Nanobody substitutions against an archaeal DUF1844 protein

This site mixes greasy side chains with acids, a base and neutral polar groups on a mostly helical surface, so a binder has to cover nonpolar patches without stranding the polar atoms beside them. The target is a DUF1844 domain-containing protein from a Candidatus Bathyarchaeota archaeon. All structures and outcomes here are model predictions, unverified by experiment.

Target sequence: MSDEFQQIDLLDLEIEEIFRFFIGLTSNKALQYLGISLKEGETVEKDLVRSRLAIDITDYLVKKMDPYLEDEEETHLKQMVSNLQFTYFRESN

Starting nanobody: QVQLQESGGGLVQPGGSLRLSCAASGTPFQPFLMGWYRQAPGKERELVASILTQGNTLYAESVEGRFTISRDNVKNTLYLQMNSLKPEDTAMYYCRDYTTRSWGQGTQVTVSS

Backbone model:
Amino acid sequence: MSDEFQQIDLLDLEIEEIFRFFIGLTSNKALQYLGISLKEGETVEKDLVRSRLAIDITDYLVKKMDPYLEDEEETHLKQMVSNLQFTYFRESN
Amino acid sequence: QVQLQESGGGLVQPGGSLRLSCAASGTPFQPFLMGWYRQAPGKERELVASILTQGNTLYAESVEGRFTISRDNVKNTLYLQMNSLKPEDTAMYYCRDYTTRSWGQGTQVTVSS
């Protein structure tokens, strides 16, 4: 219990903040479904069906968020999506 | 409502080193993209470096090769290792969380002989 706020309600966030959080979460899930561990000692199983879903949704969110993204943010996220798509292609062949 | 607290600034001679830290708290989520900015007197705030939770980094051209951004995703702490400091690096350094577009209070770095 190290939270310095009273209970945080996600509905208190603006929609752009929520979507930034979703982009982070879905991109991390995509990596896990590609068989890439994000935690030391974790064994992950590939799930290319769910990986494709997570990647497609991440890509959609980044594209919709483009007018709201700062320049360095846009660069990071577009490169990240491209990397996910390339990894998916390699793992699916 | 994200709380960002910078530390590690100070006075250092040219060629010296400093390590800045930024502790992130007060959020139910891990900041996905974080960065360091700096603002010298009379200048606009400029990006120094940024990093994803996944480890990918970007650097301003003026600091590449001298500064290293890193993060500890368990502690939600962002770091900036600054080597080969120059007088031009004198500025207030700010931590940023891009999810909520939050800023820290800043920590002063002064490079002077």
């Amino acid at each position: 219990m190290s939270d310095e706020f009273q209970q945080i309600d996600l509905l208190d966030l603006e929609i752009e903040e929520i979507f930034r959080f979703f982009i982070g979460l879905t991109s991390n899930k995509a990596l896990q479904y590609l068989g890439i561990s994000l935690k030391e000692g974790e064994t992950v199983e590939k799930d290319l069906v769910r990986s494709r879903l997570a990647i497609d949704i991440t890509d959609y969110l980044v594209k919709k968020m483009d007018p709201y993204l700062e320049d360095e943010e846009e660069t990071h996220l577009k490169q990240m999506v491209s990397n996910l798509q390339f990894t998916y292609f390699r793992e699916s062949n | 409502q994200v709380q960002l607290q910078e530390s590690g600034g100070g006075l250092v001679q040219p060629g010296g080193s400093l390590r800045l830290s930024c502790a992130a708290s007060g959020t139910p989520f891990q900041p996905f993209l974080m960065g360091w900015y700096r603002q010298a007197p009379g200048k606009e705030r400029e990006l120094v470096a940024s990093i994803l939770t996944q480890g990918n980094t970007l650097y301003a051209e003026s600091v590449e090769g001298r500064f290293t951004i890193s993060r500890d995703n368990v502690k939600n702490t962002l770091y900036l290792q600054m080597n080969s400091l120059k007088p031009e690096d004198t500025a207030m350094y700010y931590c940023r969380d891009y999810t909520t577009r939050s800023w820290g209070q800043g920590t002063q770095v002064t490079v002077s002989s």

Numbering is sequential along each chain, with no antibody scheme. Each mutant is compared with the parent, the best design up to that point.

The first mutant, P28L+P31L+L52D, gives a predicted gain in affinity and becomes the parent. In CDR1, position 28 moves from the target's Ile8 to Phe21, and position 31, formerly without a steady contact, reaches the target's Leu25 and Asn28. In CDR2, Asp52 keeps the contact with target His76 but gives up Met80. The leucines plausibly add nonpolar coverage, although the binder's Phe29 and Phe32 lose contacts and no single substitution can be credited.

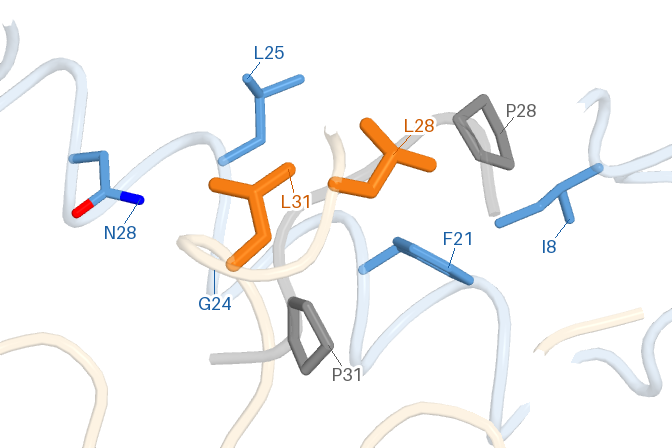
P28L+P31L near target Ile8, Phe21, Leu25 and Asn28, with the old binder laid onto the new pose, old side chains gray, new ones orange and target residues blue. The close-ups each come from a single predicted structure, whose polar contacts are dashed; the text goes by what most predictions agree on, which may be fewer bonds.

Were the binder to take on T57K, predicted binding would stay about the same. Threonine and lysine both only graze the target's His76 from this CDR2 position, so the added charge finds no evident use. The parent stays.

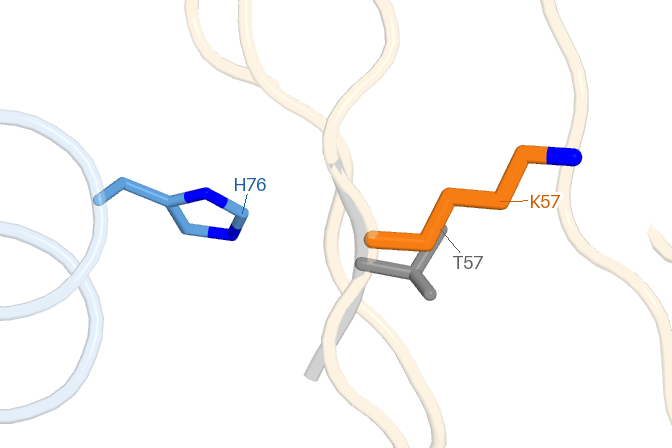
T57K beside target His76.

Modelling N56G suggests better binding, and it is carried forward. Asn56 only brushes the target's His76 and Asn83, and glycine just His76, but the binder's Asp52 now hydrogen bonds to that histidine. Glycine's backbone freedom may let CDR2 settle into a better position.

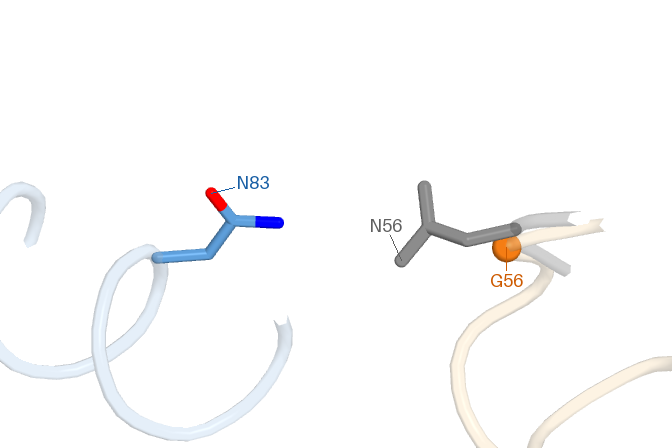
N56G beside target Asn83.

Should T99S be adopted, the target is expected to be held more weakly. Thr99 in CDR3 rests against the target's Arg20 and Phe21, whereas serine hardly reaches Glu17 and Arg20. The missing methyl group probably costs that packing, and two CDR2 contacts also disappear. Threonine stays.

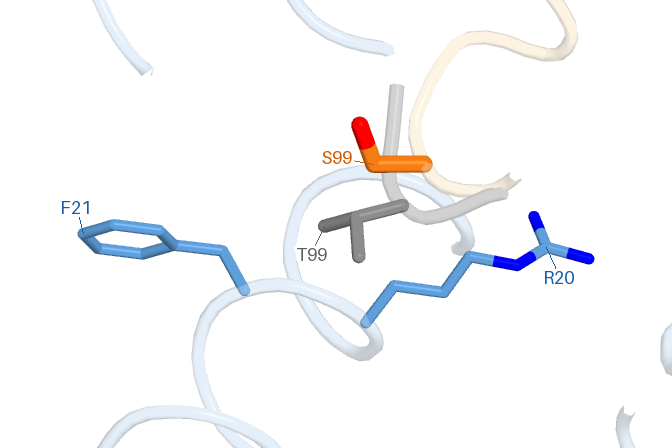
T99S with target Arg20 and Phe21.

R101E brings a large predicted loss of affinity. Arg101 in CDR3 sits close to the target's Arg20, so reversing its charge looks sensible, yet the model can no longer place the binder with confidence. Repulsion from the target's nearby Glu17 is one possibility, but without a reliable pose that is a guess.

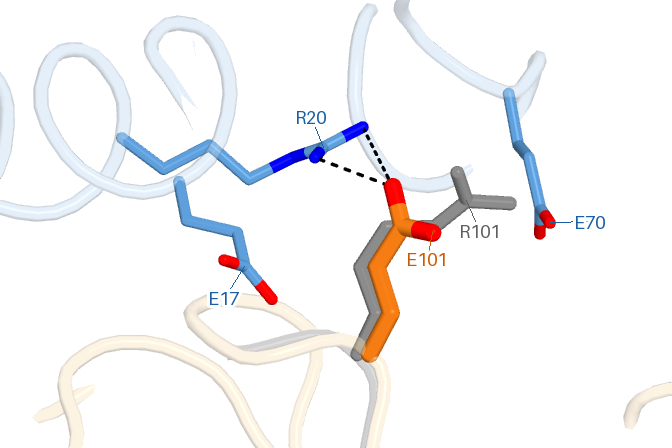
R101E with target Glu17, Arg20 and Glu70.

With T53N, the computed result is improved binding, making this the new parent. Thr53 in CDR2 barely meets the target's Ser27, Asn28 and Met80. Asparagine hydrogen bonds to Ser27, Asn28 and the backbone of Gly24, so its amide, both donor and acceptor, seems well matched to this polar patch. The binder's Phe32 also settles against Arg20, Ile23 and Leu77, while its Leu31 and Thr99 each shed a contact.

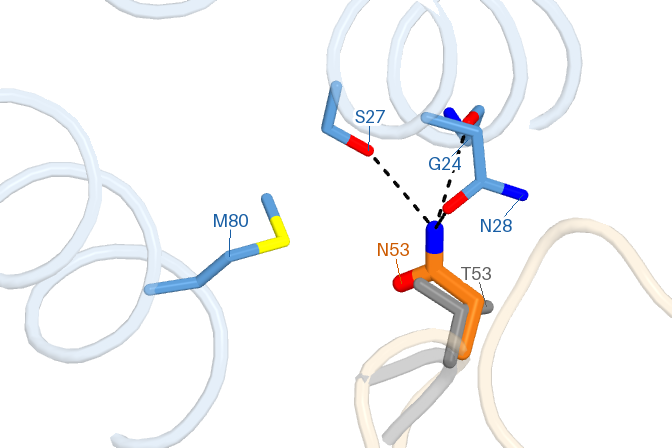
T53N with target Gly24, Ser27, Asn28 and Met80.

Predictions for Q54T point to poorer binding. Gln54 in CDR2 lies against the target's Leu31 and Met80 and hydrogen bonds to the backbone of Ser27. Threonine keeps the packing but loses the bond, presumably because it is too short to do both jobs. Glutamine is retained.

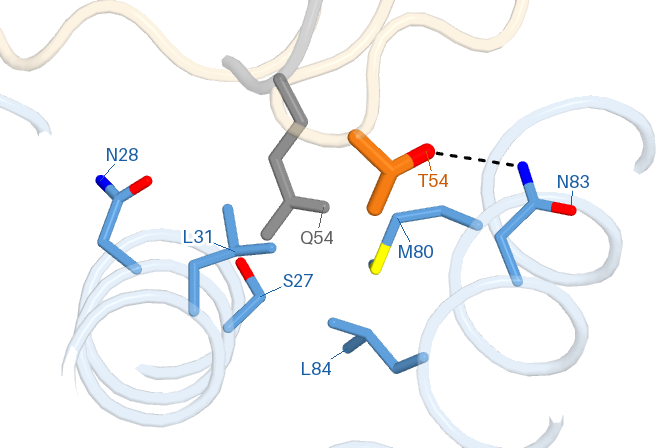
Q54T with target Ser27, Leu31 and Met80.

If L33I goes in, the model expects a tighter hold on the target, and the substitution is kept. Leu33 in CDR1 touches the target's Glu73 and His76, and isoleucine adds Leu77 to these. The two side chains are the same size, so branching nearer the backbone probably just fits this spot better.

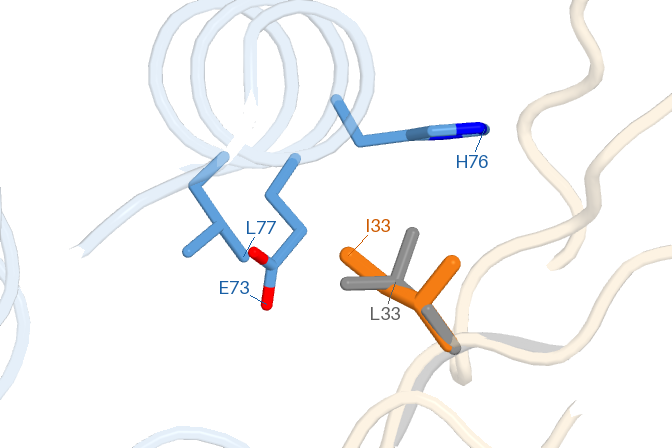
L33I with target Glu73, His76 and Leu77.

For L31H, predicted affinity falls. The binder's Leu31 covers the target's Phe21 and Gly24. Histidine keeps both, adds Leu25 and hydrogen bonds to Asn28, but the neighbouring Phe32 comes off the target's Arg20, Ile23 and Leu77. The more polar ring may suit this surface less well or shift the loop. Extra contacts at one position do not guarantee a better design, and leucine stays.

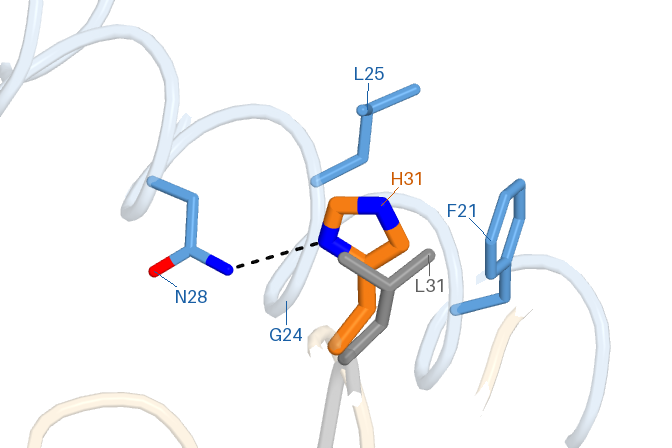
L31H with target Phe21, Gly24, Leu25 and Asn28.

Were the binder given T57N, the modelled result would be a large loss of binding. Asparagine, like threonine, only skims the target's His76, so local contacts do not explain it. Elsewhere, the binder's Asn53 loses its bond to Gly24 and Phe32 leaves Arg20 and Ile23, though Gln54 gains hydrogen bonds. Since lysine is tolerated here, an asparagine-specific effect on loop shape is possible.

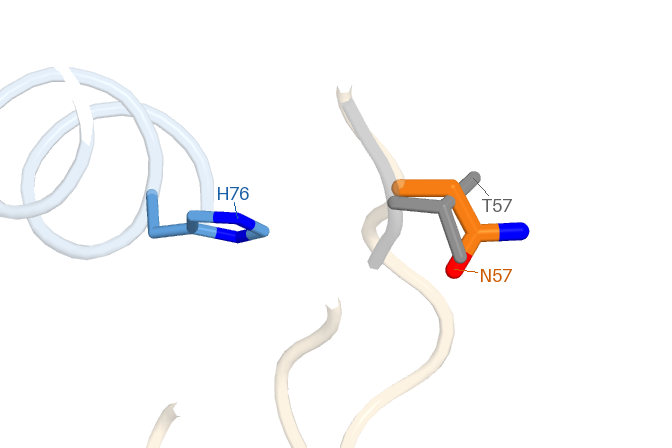
T57N beside target His76.

L28I is predicted to give weaker binding. In the current parent, Leu28 spans the target's Ile8 and Phe21, while isoleucine reaches only Phe21. The swap that helps at position 33 hurts here, apparently because leucine carries its bulk farther from the backbone.

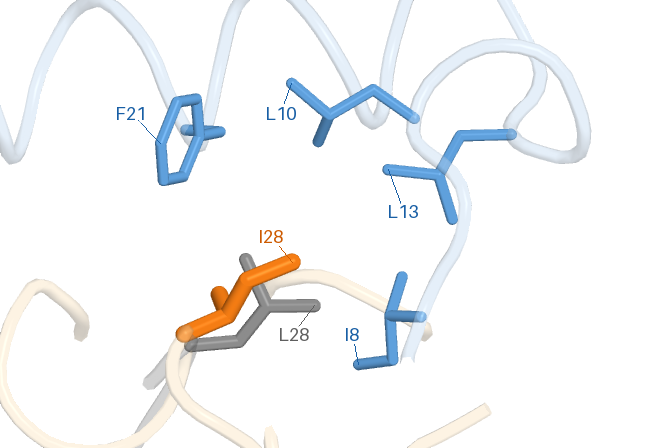
L28I with target Ile8, Leu10, Leu13 and Phe21.

Should L58T be made, the predicted hold on the target becomes far weaker. Leu58 in CDR2 lies across the target's Glu72, Thr75 and His76, and threonine retains only His76. Even polar residues have carbon surfaces to cover, and the smaller side chain probably leaves them exposed. The binder's Leu31, Phe32 and Gln54 each lose a contact too.

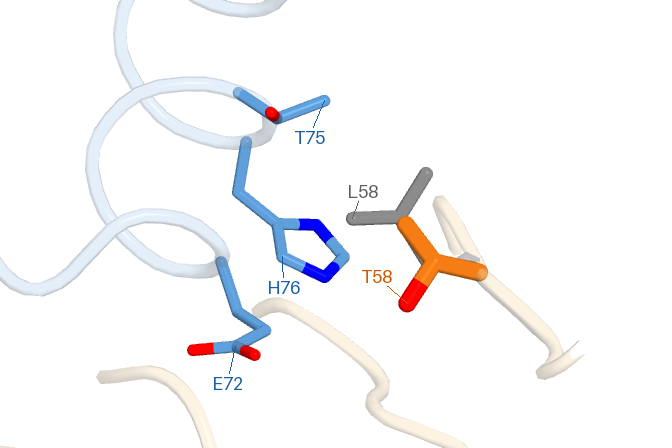
L58T with target Glu72, Thr75 and His76.

T100D lowers the predicted affinity. Thr100 in CDR3 is at the fringe, scarcely touching the target's Leu13 and Glu17, and aspartate grazes only Glu17. Little packing is lost, so placing one acid near another is the likelier cause.

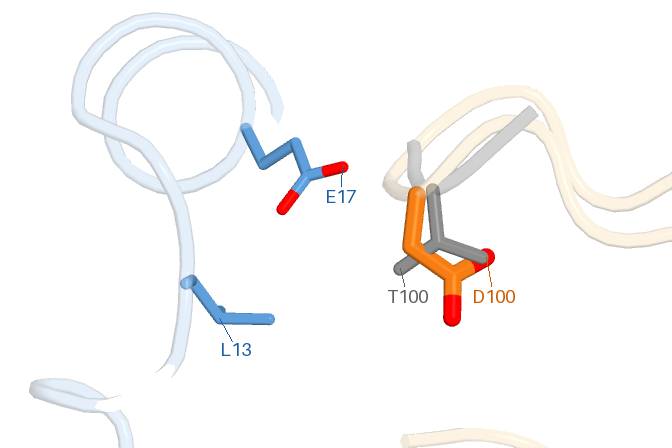
T100D with target Leu13 and Glu17.

With F32N, modelled binding would be essentially unchanged. Phe32 in CDR1 contacts the target's Arg20, Ile23 and Leu77, whereas asparagine merely brushes Phe21. The binder's Leu31, Thr99 and Thr100 pick up contacts that may compensate, although Leu58 and Tyr98 lose interactions with Glu72. The parent keeps phenylalanine, but this result cautions against blaming other mutants' losses on Phe32 alone.

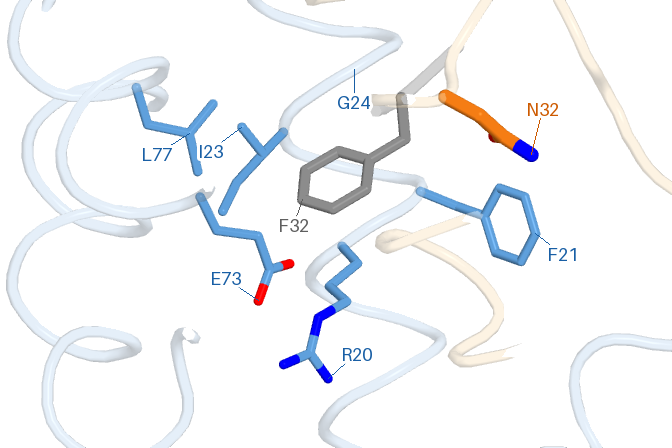
F32N with target Arg20, Phe21, Ile23 and Leu77.

The calculation for I33P predicts much poorer binding. Ile33 sits against the target's Glu73, His76 and Leu77, while proline barely reaches Leu77, and the adjacent Phe32 loses its packing as well. Proline is shorter, restricts the backbone and lacks an amide hydrogen, any of which could disturb this end of CDR1.

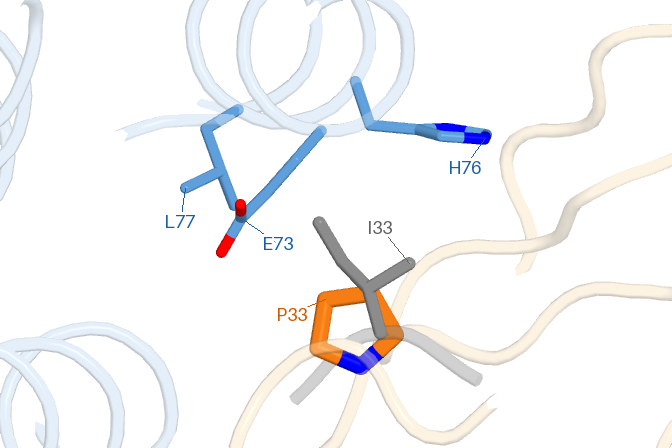
I33P with target Glu73, His76 and Leu77.

If L28T+I33G+R96T is adopted, the target is predicted to be held far more weakly, and no reliable pose emerges. The substitutions remove the leucine on the target's Ile8 and Phe21, the isoleucine on Glu73, His76 and Leu77, and the CDR3 arginine that forms a salt bridge with Glu70. Each could matter, but their shares cannot be separated.

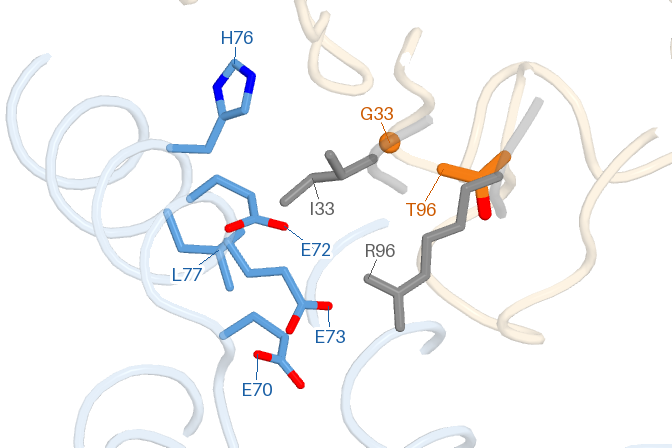
I33G+R96T with target Glu70, Glu73, His76 and Leu77.

The best design overall is therefore P28L+P31L+L33I+L52D+T53N+N56G, with a confidently modelled interface and predicted binding far better than the start.

Final nanobody: QVQLQESGGGLVQPGGSLRLSCAASGTLFQLFIMGWYRQAPGKERELVASIDNQGGTLYAESVEGRFTISRDNVKNTLYLQMNSLKPEDTAMYYCRDYTTRSWGQGTQVTVSS

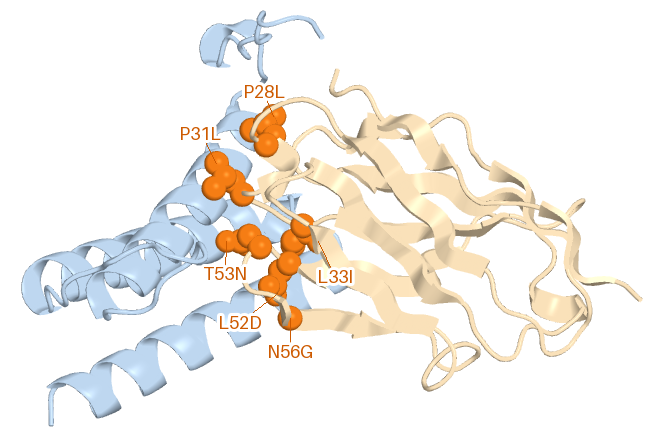
The final complex, with the target pale blue, the binder pale orange and side chains that differ from the start as orange spheres.

For this target, the predictions favor aliphatic side chains of the right shape: leucines at binder positions 28 and 31 around the target's Phe21, isoleucine at 33 reaching Leu77, and leucine at 58 across Glu72, Thr75 and His76. They also favor amides at 53 and 54 for the polar patch around the target's Ser27, glycine at 56, and threonine over serine at 99.

In the final model, the binder's Ser50 and Asp52 hydrogen bond to His76, Tyr37 and Tyr98 hydrogen bond to Glu72, and Arg96 pairs with Glu70, though none of these is tested alone. Phe32 appears replaceable despite its contacts.

The predictions argue against acids at binder positions 100 and 101, shorter side chains at 54 and 58, isoleucine at 28, histidine at 31, proline at 33 and asparagine at 57.